Side-chain preferences of an antibody Fv modelled against a DUF2849 protein

The starting design is an antibody Fv that rests, mainly through its CDR-H2 loop, against a DUF2849 domain-containing protein from Alphaproteobacteria. All structures and binding effects described here are model predictions, and experiments might show otherwise.

Target sequence: MTLQVYTASLLKEGLVAYLCIDTEGSYWSTDLNKAATAETDQAETLKSLAEQAERENIVIAAYAVDVELTENGTRPLENRERIRAYGPTITLPQSSDTKQAIVRAA

Starting design: VH: QVQLQQSGAELVKPGASVKLSCKASGYTFTDHSMYWVKQRPGQGLEWIGEIVTRYDWKNFNEKFKSKATLTVDKSSSTAYMQLSSLTSEDSAVYYCTRSSKGAYWGQGTLVTVSA VL: DIQMTQSPASLSVSVGETVTITCRASENIDNELAWYQQKQGKSPQLLVYAASNLYDGVPSRFSGSGSGTQYSLKINSLQSEDFGSYYCQHHSTLRSTFGGGTKLEIK

Residues are numbered sequentially along each chain. Heavy-chain V52, Y55 and W57 gather around target I21, and Y55 also hydrogen-bonds to target S26. Heavy-chain S33 lies against target T23, the backbone of heavy-chain K58 hydrogen-bonds to target Q42, and heavy-chain K65, in the framework, forms a salt bridge with target E39. Each step is made on, and compared with, the working design, meaning the best one so far.

The first step is light-chain T93N in CDR-L3, where the threonine grazes target I21, D22 and K34. The variant is a better predicted binder and becomes the working design. The asparagine lightly touches target Y27 and K34, and heavy-chain S33 gains a hydrogen bond to target T23, so the benefit may be partly indirect.

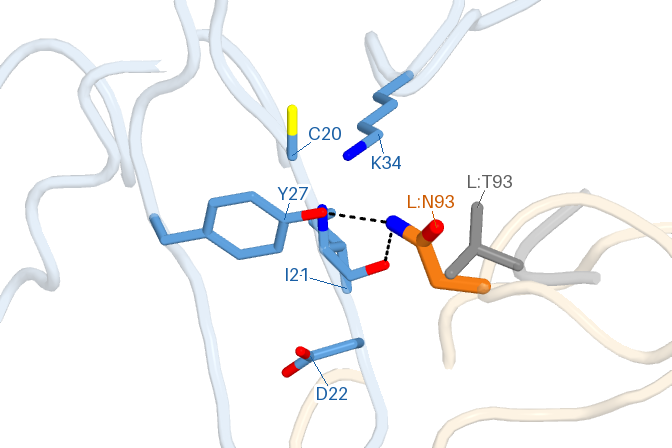
Light-chain T93N near target I21, D22, Y27 and K34, with the old side chain gray, the new one orange and target residues blue. Here and below, any dashes link polar atoms that lie close in one sampled model; only those that persist from model to model count as bonds in the text.

Heavy-chain R54F replaces a CDR-H2 arginine that skims target E24 and G25. The predicted effect is strongly negative, and the edit is dropped. The variant cannot be placed reliably on the target; an aromatic ring may suit this acidic loop less well than a positive charge does.

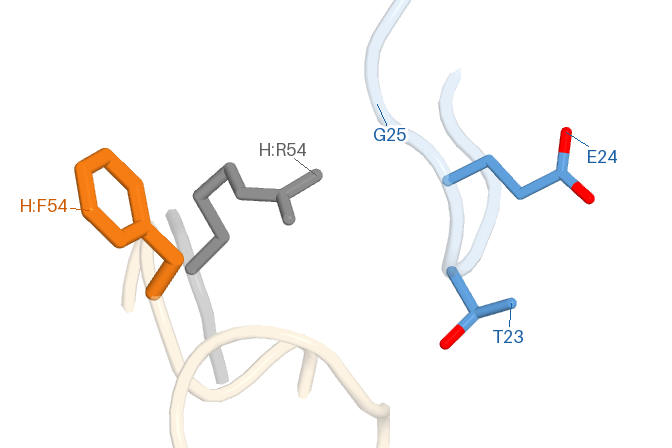
Heavy-chain R54F, overlaid on the earlier pose, near target T23, E24 and G25.

Heavy-chain W57V shrinks a CDR-H2 residue nestled among target I21, A36, T37, A38, Q42, T45 and L46. This is a far poorer predicted binder, so tryptophan stays. No dependable pose emerges, probably because valine is too short to cover this largely nonpolar patch.

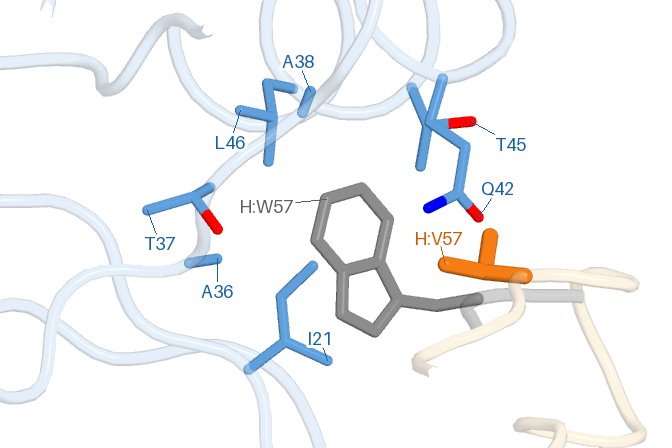
Heavy-chain W57V, overlaid on the earlier pose, among target I21, A36, Q42 and L46.

In CDR-H1, heavy-chain S33G removes a serine that now hydrogen-bonds to target T23 through both side chain and backbone. The predicted effect is positive, and the edit is kept. Glycine only brushes T23, while light-chain L94 comes to rest against it. Room for this target threonine may matter more than the lost bonds.

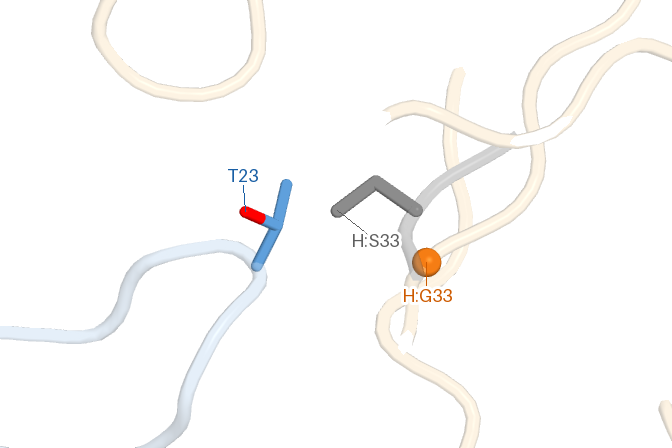
Heavy-chain S33G beside target T23.

Heavy-chain W57F puts a single ring where tryptophan covers the patch around target I21 and L46. The result is a better predicted binder and is carried forward. Phenylalanine holds target I21, A36, Q42, T45 and L46 but releases T37 and A38, and light-chain L94 loses its packing on target T23. A compact, wholly nonpolar ring may fit more comfortably, although the contacts alone do not explain the gain.

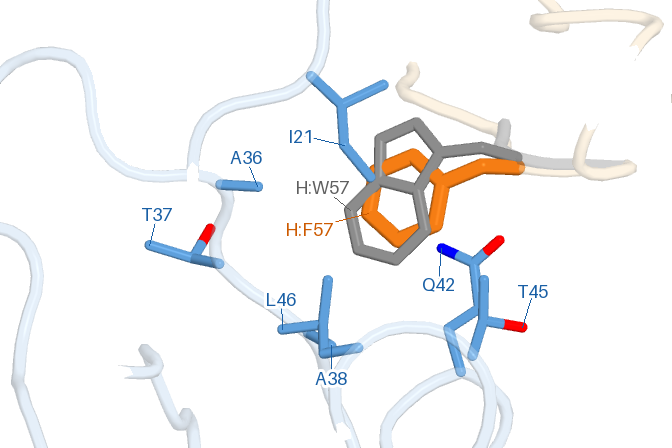
Heavy-chain W57F among target I21, A36, Q42, T45 and L46.

Light-chain L94F enlarges a CDR-L3 leucine lying against target I21 and D22. The predicted effect is negative, and leucine remains. The ring keeps the contact with I21 but not D22, suggesting that it is too bulky or rigid to follow the surface.

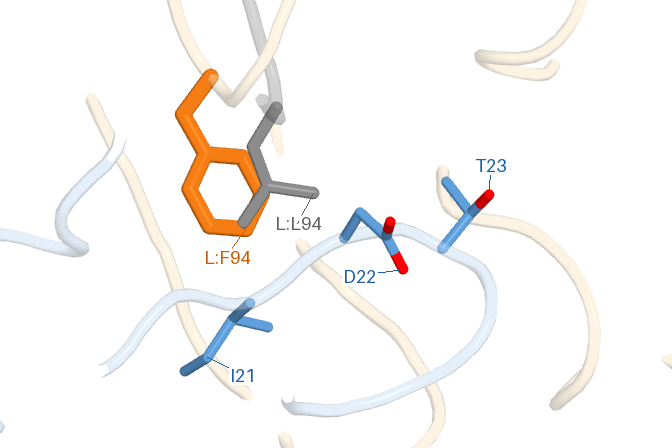
Light-chain L94F near target I21, D22 and T23.

The next step is heavy-chain R54K+S99G+S100K. The arginine grazes target E24; in CDR-H3, S99 presses on and hydrogen-bonds to target T23, which S100 just reaches. Together the edits give a better predicted binder, and all are kept. Heavy-chain K54 skims target E24 and G25, the new CDR-H3 residues touch T23 lightly, and light-chain L94 no longer rests on target I21 and D22. More room and more positive charge beside an acidic loop could both help, but no single edit can be credited.

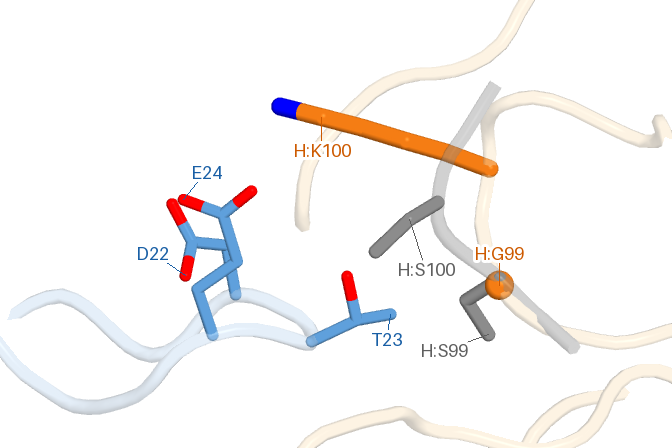
Heavy-chain S99G+S100K near target D22, T23 and E24.

Light-chain H91K+L94I changes a CDR-L3 histidine with no lasting target contact and the leucine, which now sits against target A36. The predicted effect is positive, and both edits join the working design. The lysine also lacks a steady partner, while the isoleucine brushes target N33, A35, A36, T37, L69 and T74. Light-chain D30 comes close to the like-charged target D31. The broad, light contact may outweigh that repulsion, though the edits are not tested separately.

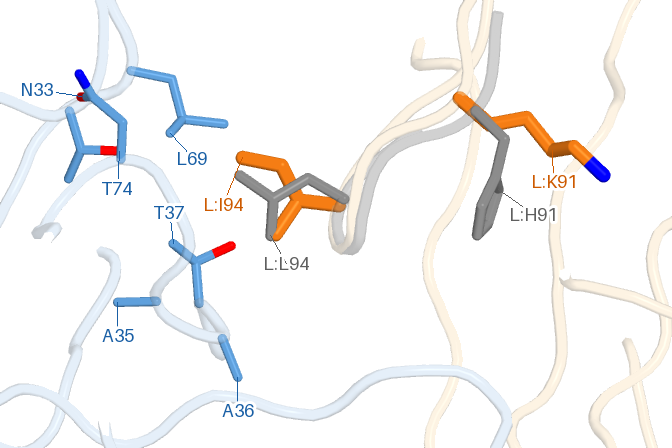
Light-chain H91K+L94I with target N33, A36, L69 and T74.

Heavy-chain G33Q adds a long polar side chain where glycine just meets target T23. The variant is a far poorer predicted binder and is set aside. Glutamine packs against T23, but heavy-chain V52 loses target D22, and heavy-chain Y55 loses packing and a hydrogen bond with target S26. The added bulk seems to push the target loop away from CDR-H2.

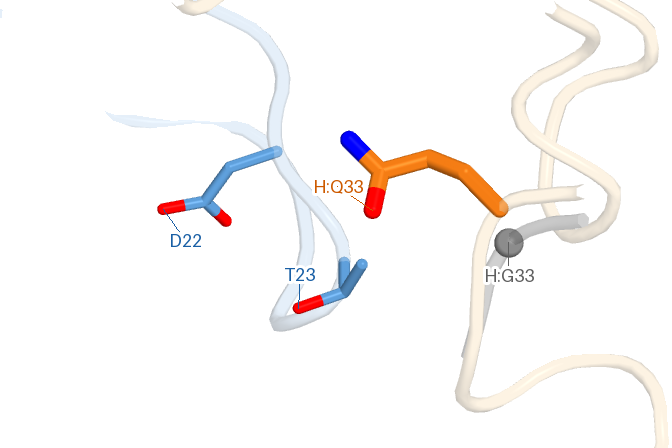
Heavy-chain G33Q beside target D22 and T23.

Heavy-chain G33A+F57V is then combined with light-chain I94L. The glycine borders target T23, the phenylalanine covers the target I21 patch, now including A38, and the isoleucine skims the surface around target A36 and L69. The predicted effect is strongly negative, and none of the edits is kept. There is no trustworthy pose to inspect. Valine is a plausible cause, given its earlier result, but the others may contribute.

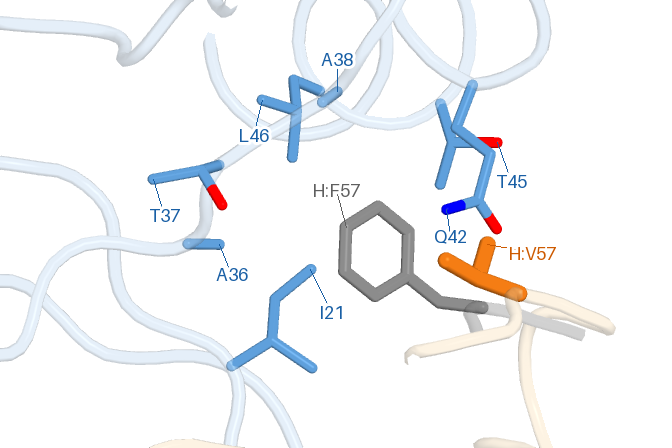
Heavy-chain F57V, overlaid on the earlier pose, among target I21, A38, Q42 and L46.

Heavy-chain G33A+E50N alters residues in CDR-H1 and CDR-H2 that each lightly touch target T23. It yields a far poorer predicted binder, leaving the working design unchanged. Alanine still grazes T23, while asparagine has no stable contact. Heavy-chain V52 again loses target D22, and heavy-chain Y55 a hydrogen bond to target S26. The resemblance to the glutamine variant suggests crowding by even a methyl group, although removing the glutamate could also matter.

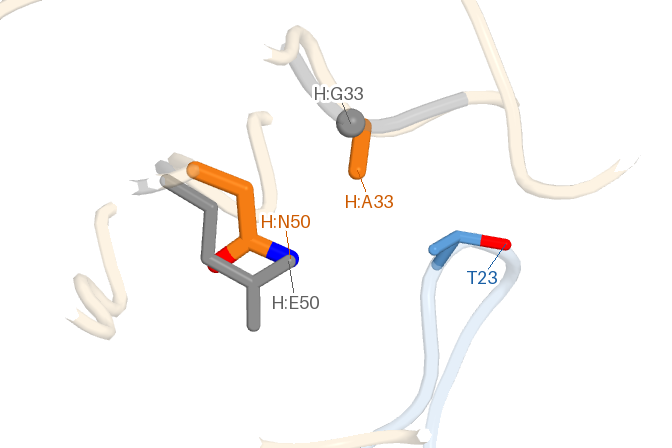
Heavy-chain G33A+E50N beside target T23.

Heavy-chain D56E comes paired with light-chain N93I. The CDR-H2 aspartate just reaches target Q42, whereas the asparagine by now lies against target I21 and D22 and hydrogen-bonds to Y27 and the K34 backbone. The predicted effect is strongly negative, and both edits are discarded. Glutamate touches Q42 as faintly as before; isoleucine packs against D22, Y27 and K34 without hydrogen bonds. Losing those bonds is the likelier explanation, though it is not isolated.

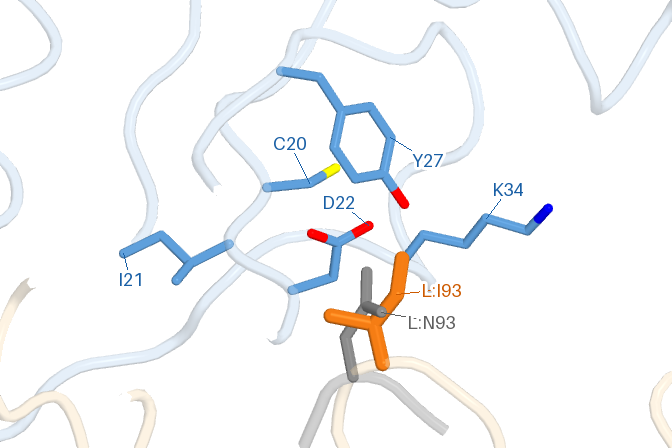
Light-chain N93I near target I21, D22, Y27 and K34.

Heavy-chain N59S shortens a CDR-H2 residue in glancing contact with target T37. The variant is a poorer predicted binder, so asparagine stays. Serine makes no steady contact, which suggests that even this peripheral reach is useful.

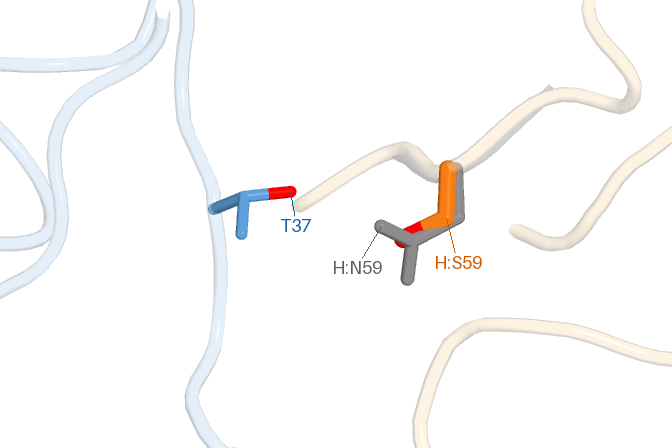
Heavy-chain N59S beside target T37.

Heavy-chain F57H exchanges the ring seated on target I21, A36, A38, Q42, T45 and L46 for a smaller, polar one. The predicted effect is strongly negative, and phenylalanine is retained. Histidine holds only I21, while heavy-chain V52 loses target D22, and heavy-chain Y55 and K58 lose hydrogen bonds to target S26 and Q42. A large hydrophobic ring apparently seats the whole loop.

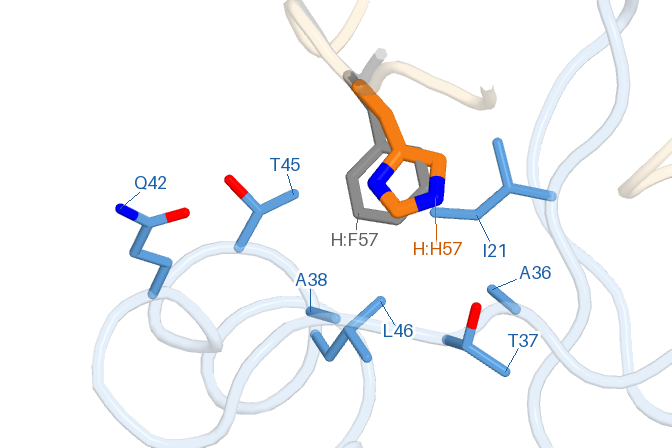
Heavy-chain F57H among target I21, A36, Q42 and L46.

Heavy-chain Y35S removes a CDR-H1 ring that leans on target T23. The predicted effect is about neutral, and the working design keeps tyrosine. Serine has no lasting contact with the target, so this packing seems to contribute little.

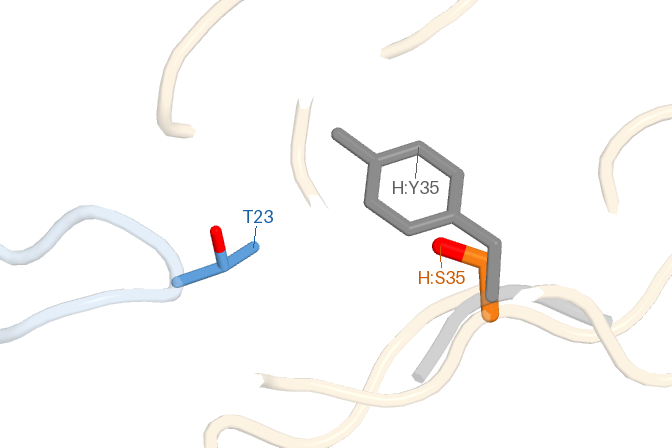
Heavy-chain Y35S beside target T23.

Heavy-chain D31N+K58L is tried with light-chain I94W. The CDR-H1 aspartate skims target T23 and E24, the lysine bonds through its backbone to target Q42, and the isoleucine brushes the surface around target A36 and L69. The combination is a poorer predicted binder and is not kept. Asparagine and leucine preserve the old contacts, while tryptophan settles on L69 alone. Heavy-chain G33 and E50 gain hydrogen bonds to target T23, and light-chain D30 parts from target D31, but heavy-chain F57 loses target A38. The bulky tryptophan may shift the interface unfavorably, though its share is uncertain.

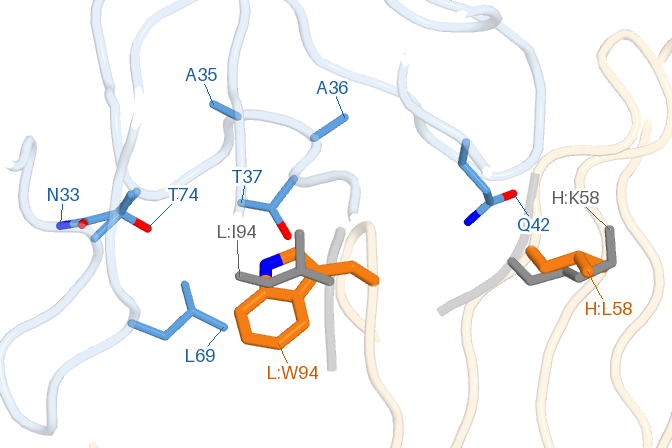
Light-chain I94W and heavy-chain K58L with target A36, Q42, L69 and T74.

Heavy-chain F57S places a small polar residue where the ring covers target I21, L46 and their neighbors. The predicted effect is strongly negative, and the edit is rejected. The variant has no reliable placement, presumably because serine offers neither the size nor the nonpolar surface the patch needs.

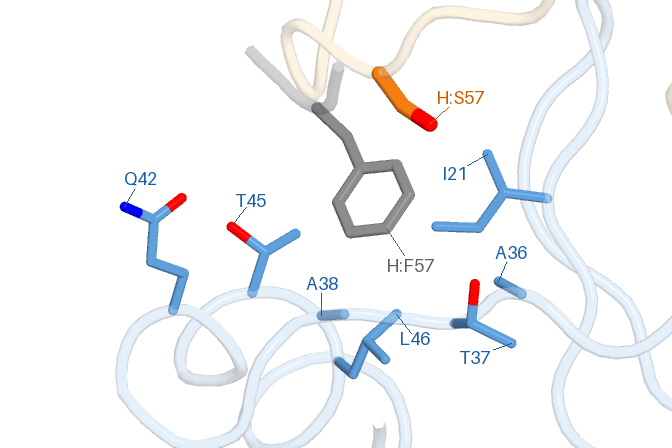
Heavy-chain F57S, overlaid on the earlier pose, among target I21, A36, T45 and L46.

The best design overall carries heavy-chain S33G+R54K+W57F+S99G+S100K and light-chain H91K+T93N+L94I. It is a far better predicted binder than the start, with a confidently modelled interface.

Final design: VH: QVQLQQSGAELVKPGASVKLSCKASGYTFTDHGMYWVKQRPGQGLEWIGEIVTKYDFKNFNEKFKSKATLTVDKSSSTAYMQLSSLTSEDSAVYYCTRGKKGAYWGQGTLVTVSA VL: DIQMTQSPASLSVSVGETVTITCRASENIDNELAWYQQKQGKSPQLLVYAASNLYDGVPSRFSGSGSGTQYSLKINSLQSEDFGSYYCQHKSNIRSTFGGGTKLEIK

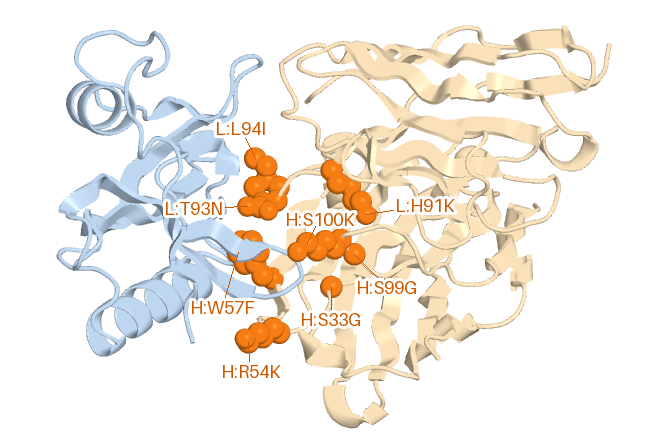
The final complex, with the target pale blue, the binder pale orange and side chains that differ from the start as orange spheres.

Against this target, the predictions favor a hydrophobic aromatic ring at heavy-chain 57, preferably phenylalanine, on the patch around target I21 and L46. Heavy-chain V52, Y55 and K65, never edited, support it with packing, hydrogen bonds and a salt bridge. The predictions also favor glycine at heavy-chain 33, leaving room for target T23, a hydrogen-bonding asparagine at light-chain 93, and asparagine over serine at heavy-chain 59. Less certainly, they prefer a positive charge at heavy-chain 54 and a medium aliphatic residue at light-chain 94. They disfavor small or polar residues at heavy-chain 57, bulk at heavy-chain 33, and aromatic rings at heavy-chain 54 or light-chain 94.